Student: The target is the BglII control element from the Bacillus subtilis group.

Target sequence: MDIRERFGKTVSSIRRKQNLSQEKLAEISKLDRTYIGGVERGERNLSLLNIERLSNALQMEISEVFRLMEGDTHNED

Starting nanobody, numbered sequentially: QVQLQESGGGLVQPGGSLRLSCAASGSHARILAYGWYRQPPGKQREWVATIFTNGSTFYADSVKGRFAISRDNAKNTVYLQMNDLKPEDTAVYYCNADDPSRDSWGQGTQVTVSS

Predicted starting complex, target first:
Amino acid sequence: MDIRERFGKTVSSIRRKQNLSQEKLAEISKLDRTYIGGVERGERNLSLLNIERLSNALQMEISEVFRLMEGDTHNED
Amino acid sequence: QVQLQESGGGLVQPGGSLRLSCAASGSHARILAYGWYRQPPGKQREWVATIFTNGSTFYADSVKGRFAISRDNAKNTVYLQMNDLKPEDTAVYYCNADDPSRDSWGQGTQVTVSS
Repeated sequence: MDIRERFGKTVSSIRRKQNLSQEKLAEISKLDRTYIGGVERGERNLSLLNIERLSNALQMEISEVFRLMEGDTHNED
Repeated sequence: QVQLQESGGGLVQPGGSLRLSCAASGSHARILAYGWYRQPPGKQREWVATIFTNGSTFYADSVKGRFAISRDNAKNTVYLQMNDLKPEDTAVYYCNADDPSRDSWGQGTQVTVSS
């Protein structure tokens, strides 16, 4: 799976698990709702600034968003 | 695939407390977050709280300050501490586990808040 697709799925999961609509995430991040939709579908290659903007809107550190994306949960401690 | 089993529901008076448990078994390698949802009688299922694997917690406005979600990694168990319970908290409570590919749901535990 392409990194854009993996990132998009991760953003979608974090947003949904906070009970946020795409419209609400767009409001918080000050990004266009259509852009958010494209990100979640893996259609956008985001700038670093937009990655930070989304991470802040989701109330997560950039590093933690990427940790979740990579699925590195096999660590036993 | 992770399997989830809720417990700890029951009948409680207004102002009382309950602690729900959600035991997770099976594969949990890619779980991003655990959550609690509830379905009041005759209403749609609604979100209550989420805990992400990084420890971050988020709550619905209706339960902030009264409910606390937590996780015990050693026991693979997620908890919902419910304090100052109100009649409108009456619902079947469901545990949820999420990874990027799929959701898993428990079968639910009934919480009834009544005089």

Tutor: All structures and binding changes here are computed, not measured.

Student: What happens with Ile31Glu and Gly35Phe in the nanobody?

Tutor: That variant scores far below the starting design, our template, and has no reliable binding pose. Neither CDR1 residue steadily touched the target, so lost contacts don't explain it. Phenylalanine may crowd a space that suits glycine.

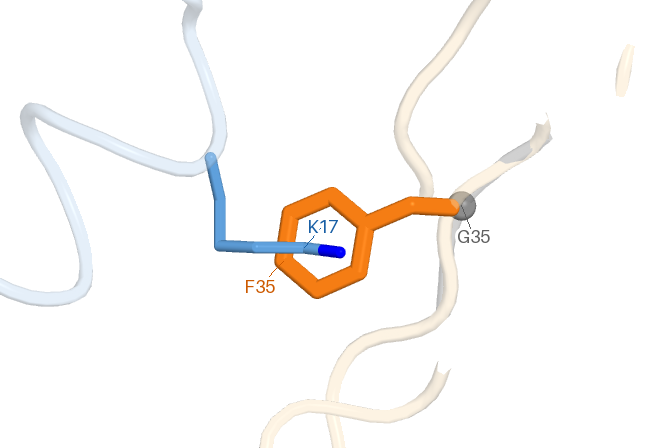
Gly35Phe overlaid on the earlier pose near Lys17, with old side chains gray, new ones orange and target residues blue. Dashes in these pictures mark polar contacts in a single prediction; only those that persist from model to model count as bonds in the text.

Student: And Phe58Asn with Asp103Thr?

Tutor: They are predicted to diminish binding sharply, leaving the pose uncertain. Phe58 in CDR2 lay against the target's Gln18 and Gln59, while Asp103 in CDR3 only grazed its Arg16. Small, polar asparagine probably cannot replace the ring's broad surface.

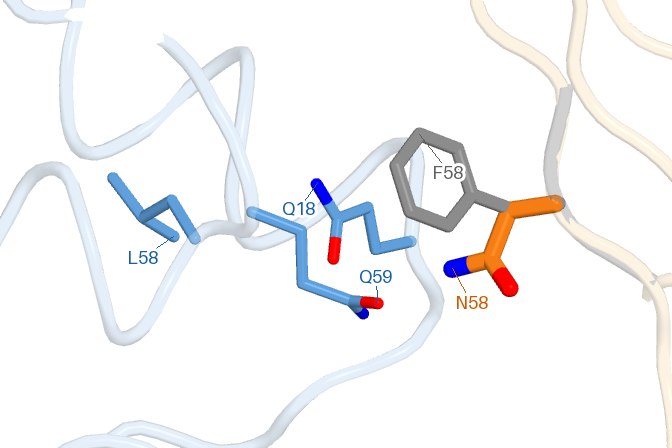
Phe58Asn overlaid on the earlier pose near the target's Gln18 and Gln59.

Student: What about Arg30Ser and Phe58Ala?

Tutor: This pair falls far below the template, without a dependable pose. Arg30 in CDR1 had no stable contact, so removing the ring at 58 is the likelier cause.

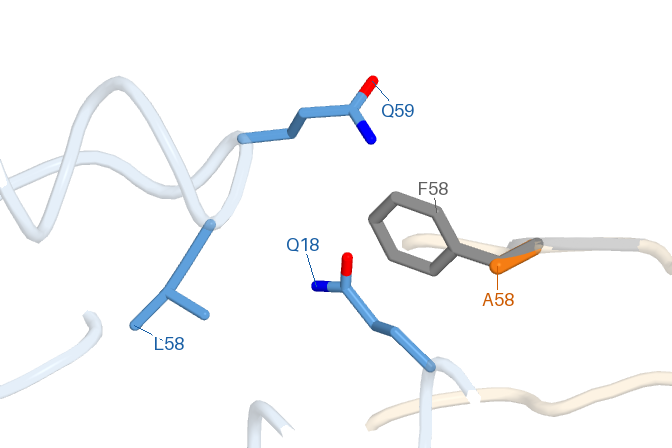
Phe58Ala overlaid on the earlier pose near the target's Gln18 and Gln59.

Student: Tyr34Asp with Asn96Tyr?

Tutor: Predicted binding diminishes greatly, and no clear pose emerges. Asn96 in CDR3 hydrogen-bonded to the target's Lys17, where tyrosine may be too bulky. Tyr34 in CDR1 had no steady contact but may support the fold.

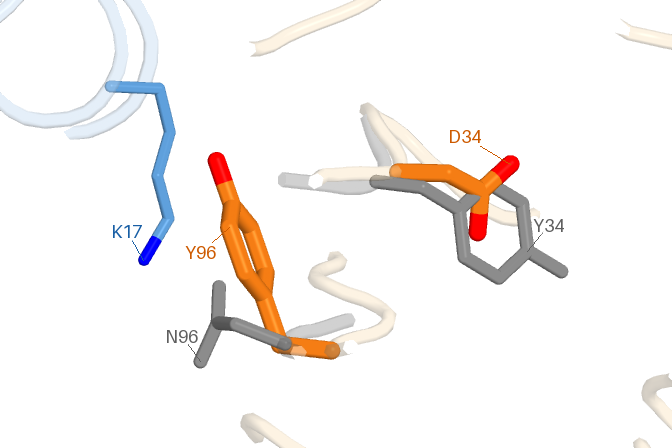
Asn96Tyr and Tyr34Asp near the target's Lys17.

Student: How do His28Ser and Leu32Ile fare?

Tutor: They score above the template and are carried forward. Position 28 loses a faint touch on the target's Thr73, while Ile32 keeps leucine's hydrophobic contact with its Leu68. Elsewhere, the nanobody's Asp103 gains a salt bridge to target Lys17. The benefit may be indirect, and neither swap can be credited alone.

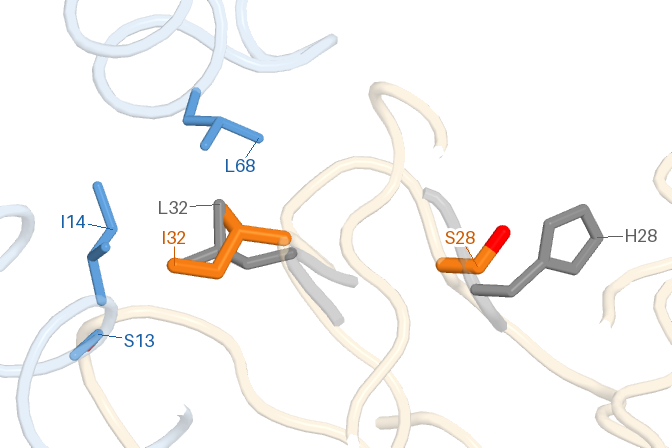
Leu32Ile and His28Ser, with the target's Ser13, Ile14 and Leu68.

Student: Next, Ala29Ser and Phe58Trp?

Tutor: The variant scores far below the new template. Ser29 in CDR1 only brushes the target's tail, much as alanine did. Trp58 still meets target Gln18 and Gln59, but the nanobody's Asp103 loses its bridge. The larger ring might shift the fit.

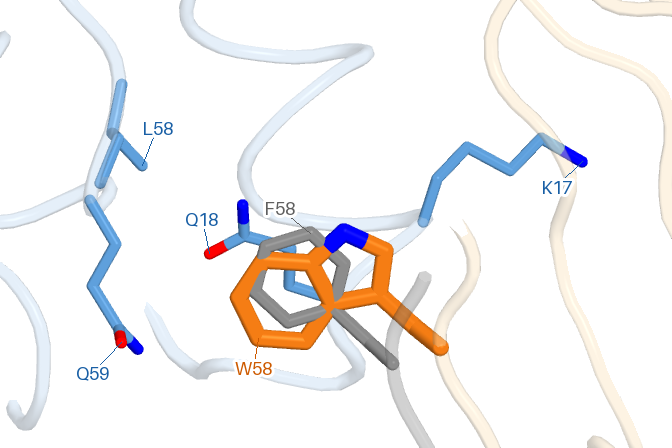
Phe58Trp beside the target's Gln18 and Gln59.

Student: Ile31Val and Ser101Glu?

Tutor: These are predicted to diminish binding. Neither position, in CDR1 and CDR3 respectively, holds a steady contact before or after, so the contacts offer no explanation.

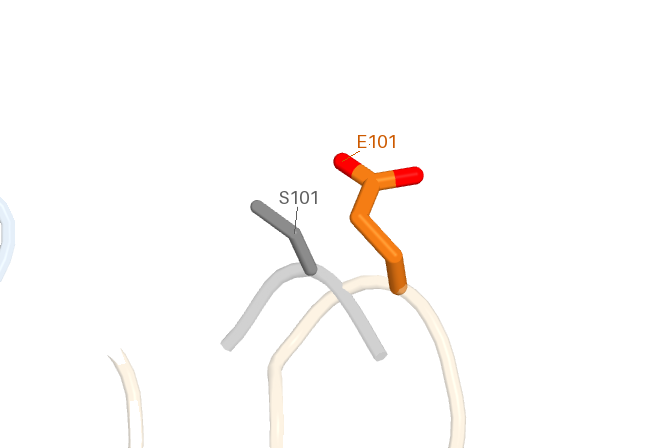
Ser101Glu, with no target residue close enough to draw.

Student: What do Ile32Tyr and Pro100Gly do?

Tutor: Together they score below the template. Tyr32 rests on the target's Ser13 instead of Leu68, and the nanobody's Phe52 leaves target Met60, so hydrophobic packing seems to suffer. In CDR3, proline grazed target Lys9 and Ser13; glycine grazes only Lys9.

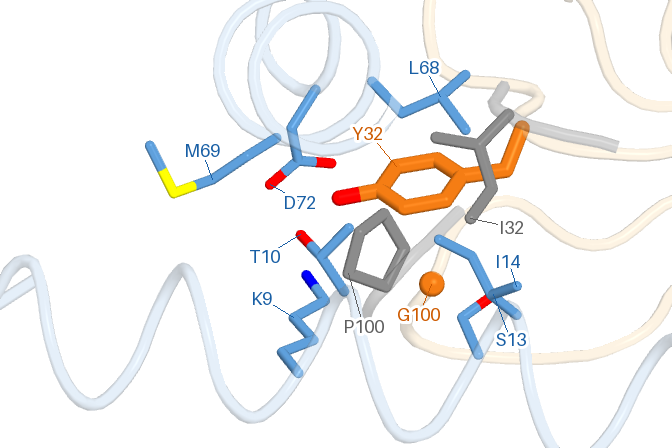
Ile32Tyr and Pro100Gly near the target's Lys9, Ser13 and Leu68.

Student: And Pro100Glu with Asp103Gly?

Tutor: Predicted binding diminishes. Glu100, like proline, hardly reaches the target, while Gly103 gives up the salt bridge to its Lys17. That lost charge pair is a plausible cause.

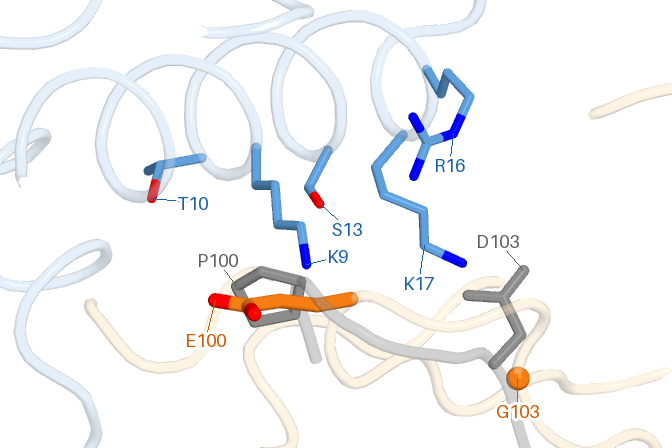
Pro100Glu and Asp103Gly near the target's Lys9, Ser13 and Lys17.

Student: Ile32Arg and Asp98Tyr?

Tutor: The variant lands far below the template, with no trustworthy pose. Ile32 touched the target's Leu68, and Asp98 in CDR3 hydrogen-bonded to its Ser13 and lay against Lys17. Adding positive charge and removing an acid probably suits this lysine-bearing surface poorly.

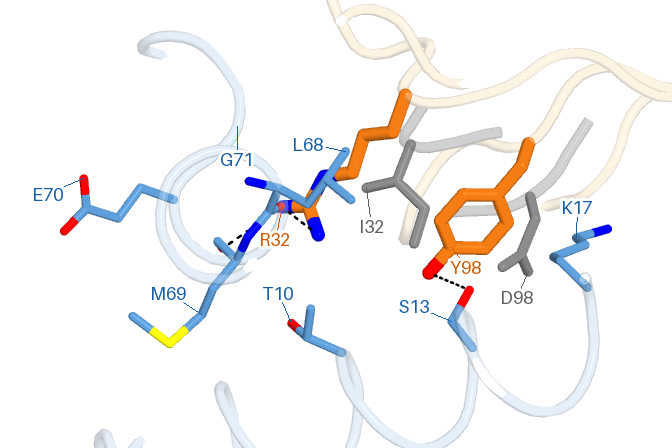
Asp98Tyr and Ile32Arg near the target's Ser13, Lys17 and Leu68.

Student: How about Thr53Asn with Pro100Gly?

Tutor: They score about level with the template, which stays. Position 53 in CDR2 still skims the target's Leu68. Gly100 gains a backbone hydrogen bond to target Ser13, and the nanobody's Arg30 bonds to the backbone of target Gly71, without net benefit. Proline seems dispensable, which points toward Tyr32 in the earlier pairing.

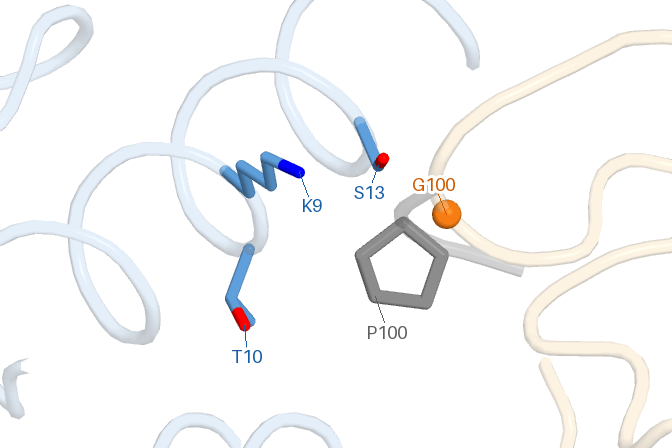
Pro100Gly beside the target's Lys9, Thr10 and Ser13.

Student: Pro100Arg and Asp103Glu?

Tutor: These are predicted to boost binding greatly, and they enter the template. Where proline hardly made contact, Arg100 lies along the target's Lys9 and Thr10 and hydrogen-bonds to its Met69 backbone. Glu103 bridges to target Arg16 instead of Lys17. The nanobody's Phe52 and Asn54 also reach target Leu68, though Phe52 leaves Gln18. Both new side chains are longer, and reach probably helps.

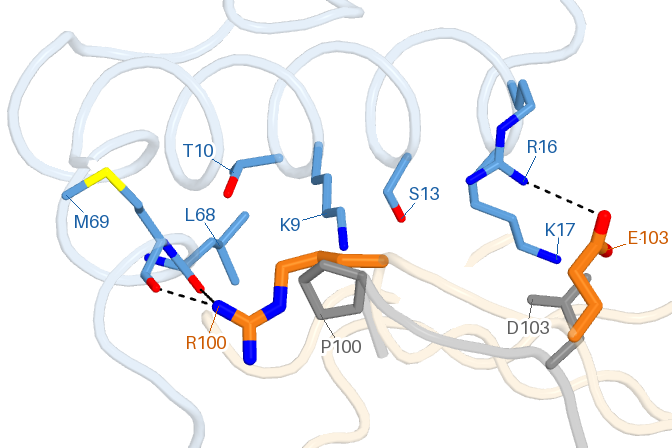
Pro100Arg and Asp103Glu with the target's Lys9, Thr10, Arg16 and Met69.

Student: What of Thr50Ser and Phe58Leu?

Tutor: That pair scores far below the template. Ser50 in CDR2 keeps threonine's packing and hydrogen bond at the target's Lys17, but Leu58 holds only Gln18, losing Gln59. The nanobody's Tyr37 and Glu103 lose their bonds to target Lys17 and Arg16, although its Asp98 gains a bridge to Lys17. Leucine may cover too little surface.

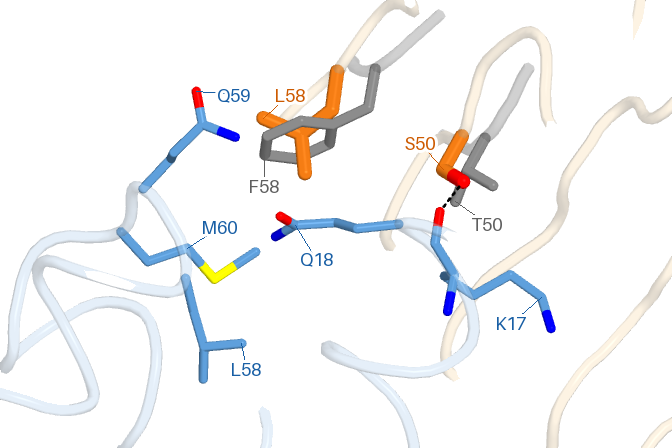
Phe58Leu and Thr50Ser near the target's Lys17, Gln18 and Gln59.

Student: Arg100Gly with Glu103Gly?

Tutor: A large drop in binding is predicted. Arginine's packing and backbone hydrogen bond give way to faint touches, and the bridge to the target's Arg16 disappears. Two glycines may also leave CDR3 too flexible.

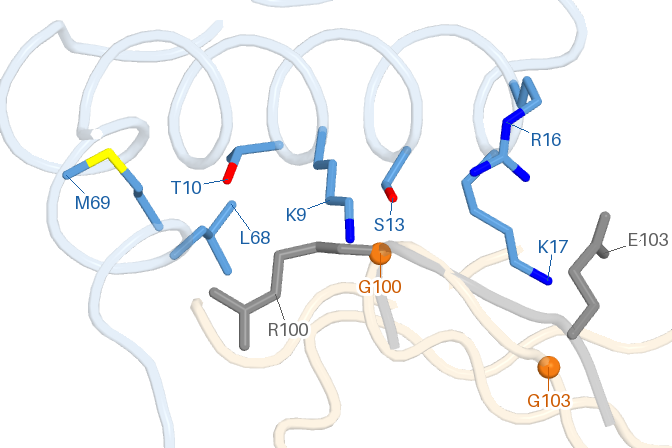
Arg100Gly and Glu103Gly near the target's Lys9, Arg16 and Met69.

Student: Ile32Glu and Ser101Arg?

Tutor: They score well below the template, a large loss. Ile32, by now only grazing the target's Ser13 and Leu68, becomes a glutamate bonded to Ser13. Arg101 loses serine's hydrogen bond to target Lys9. Despite some new contacts, the nanobody's Phe52 and Asn54 leave target Leu68, and its Tyr37 releases Lys17. A charge beside that hydrophobic patch may be disruptive.

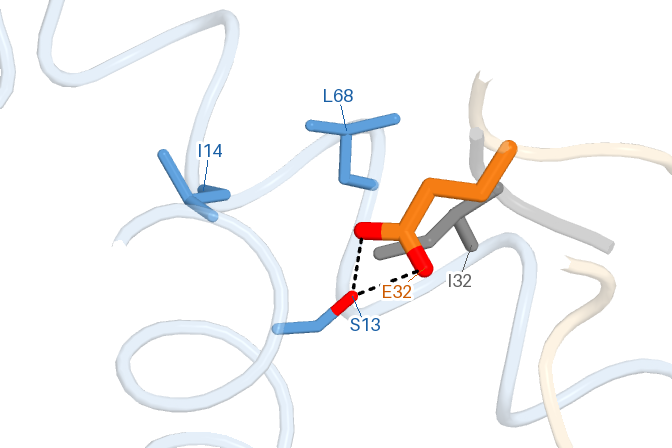
Ile32Glu near the target's Ser13, Ile14 and Leu68.

Student: What happens with Thr53Val and Ser56Arg?

Tutor: The variant scores above the template and replaces it. Val53 skims the target's Leu68, as threonine did. Ser56 in CDR2 scarcely reached target Met60, whereas Arg56 lies against Met60 and Glu64 and forms a salt bridge with the latter. Arginine's long stem and charged tip suit that pair and probably explain the gain, though valine may contribute.

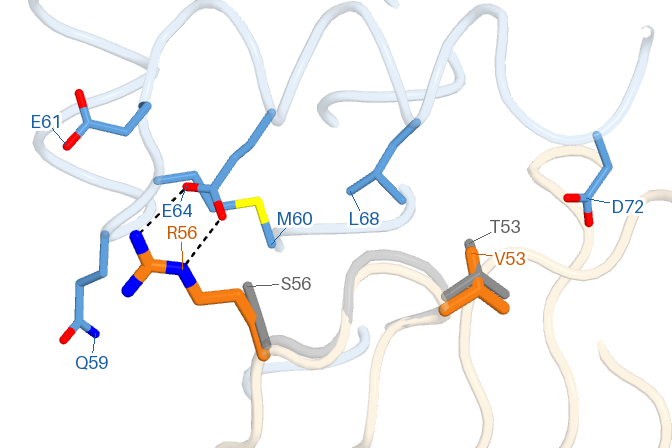
Ser56Arg and Thr53Val near the target's Met60, Glu64 and Leu68.

Student: Ala33Leu with Phe58Leu?

Tutor: Predicted binding diminishes steeply, and the pose becomes unreliable. Ala33 in CDR1 sat against the target's Lys17, where leucine may not fit, and position 58 loses the ring that covered both target glutamines.

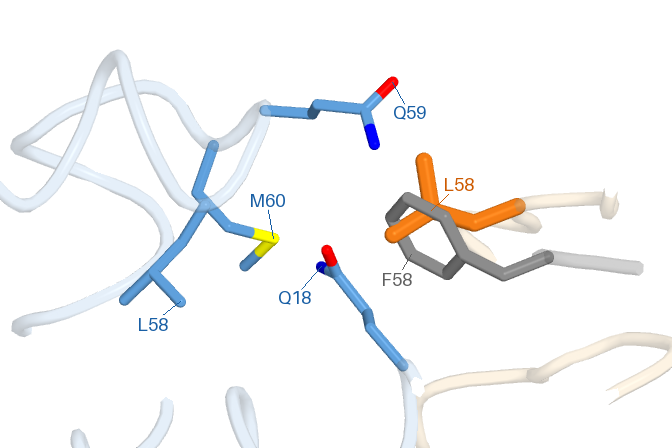
Phe58Leu near the target's Gln18 and Gln59.

Student: Phe58Tyr and Arg100Gly?

Tutor: This scores far below the template. Tyr58 keeps both glutamine contacts, but Gly100 loses the packing on the target's Lys9 and Thr10 and the hydrogen bonds to its Leu68 and Met69 backbone. New bonds elsewhere don't compensate. Losing arginine is the likelier cause, so tyrosine's own effect remains unclear.

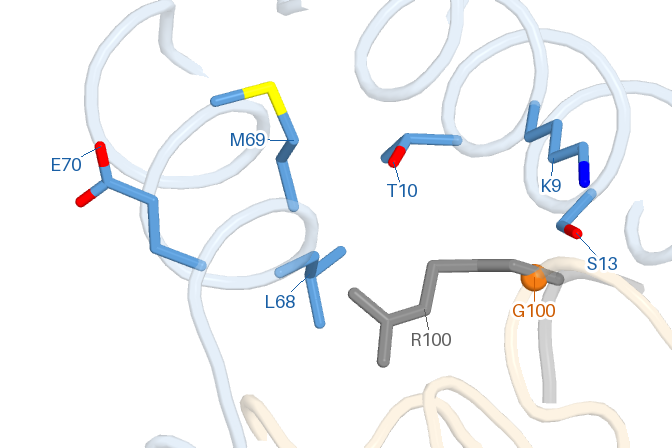
Arg100Gly near the target's Lys9, Thr10, Leu68 and Met69.

Student: And Asn54Leu with Phe58Ile?

Tutor: They are predicted to diminish binding greatly. Leu54 in CDR2 keeps contact with the target's Leu68 and adds Arg67, but cannot make asparagine's hydrogen bond to Glu64. Ile58 loses target Gln59. Either loss could outweigh the contacts gained elsewhere.

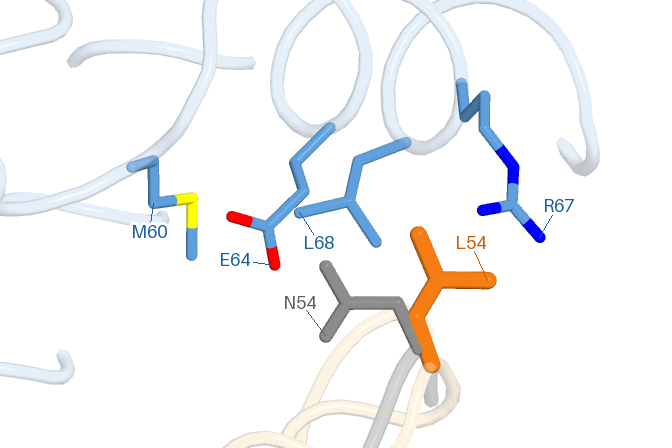
Asn54Leu near the target's Glu64, Arg67 and Leu68.

Student: Which design comes out best overall?

Tutor: The template carrying His28Ser, Leu32Ile, Thr53Val, Ser56Arg, Pro100Arg and Asp103Glu. It scores far above the start, with a confidently predicted interface.

Final sequence: QVQLQESGGGLVQPGGSLRLSCAASGSSARIIAYGWYRQPPGKQREWVATIFVNGRTFYADSVKGRFAISRDNAKNTVYLQMNDLKPEDTAVYYCNADDRSRESWGQGTQVTVSS

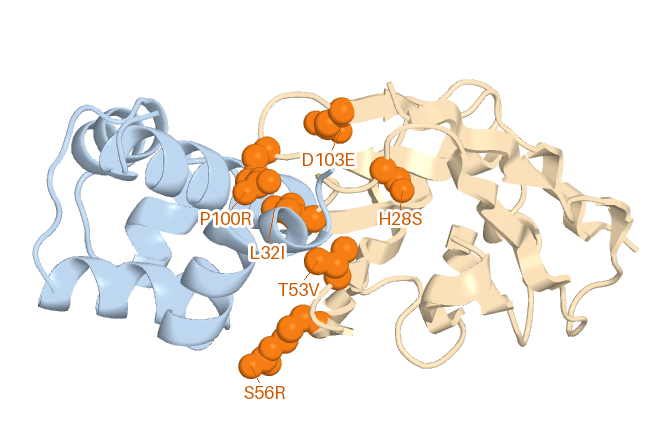
The final complex, with the target pale blue, the nanobody pale orange and the changed side chains as orange spheres.

Student: So what does this target want from a binder?

Tutor: The predictions favor surrounding the target's Lys17 with a small Ala33, hydrogen-bonding Tyr37, Thr50 and Asn96, and an acidic Asp98. Aromatic side chains supply the packing: the nanobody's Trp47 on target Gln18 and Asn19, Phe52 on Ile14, Lys17 and Met60, and Phe58 on Gln18 and Gln59. Every variant replacing Phe58 scores far lower, though each carries a second swap.

Around that core, they favor long, charged side chains with partners in reach: Arg56 for the target's Glu64, Glu103 for its Arg16, and Arg100 for its Leu68 and Met69 backbone. The nanobody's polar Asn54 also bonds to target Glu64. Since all swaps come in pairs, individual effects are inferred, but the predictions argue against bulk around the target's Lys17, charged or aromatic residues at binder position 32, and cutting Arg100 or Glu103 back to glycine.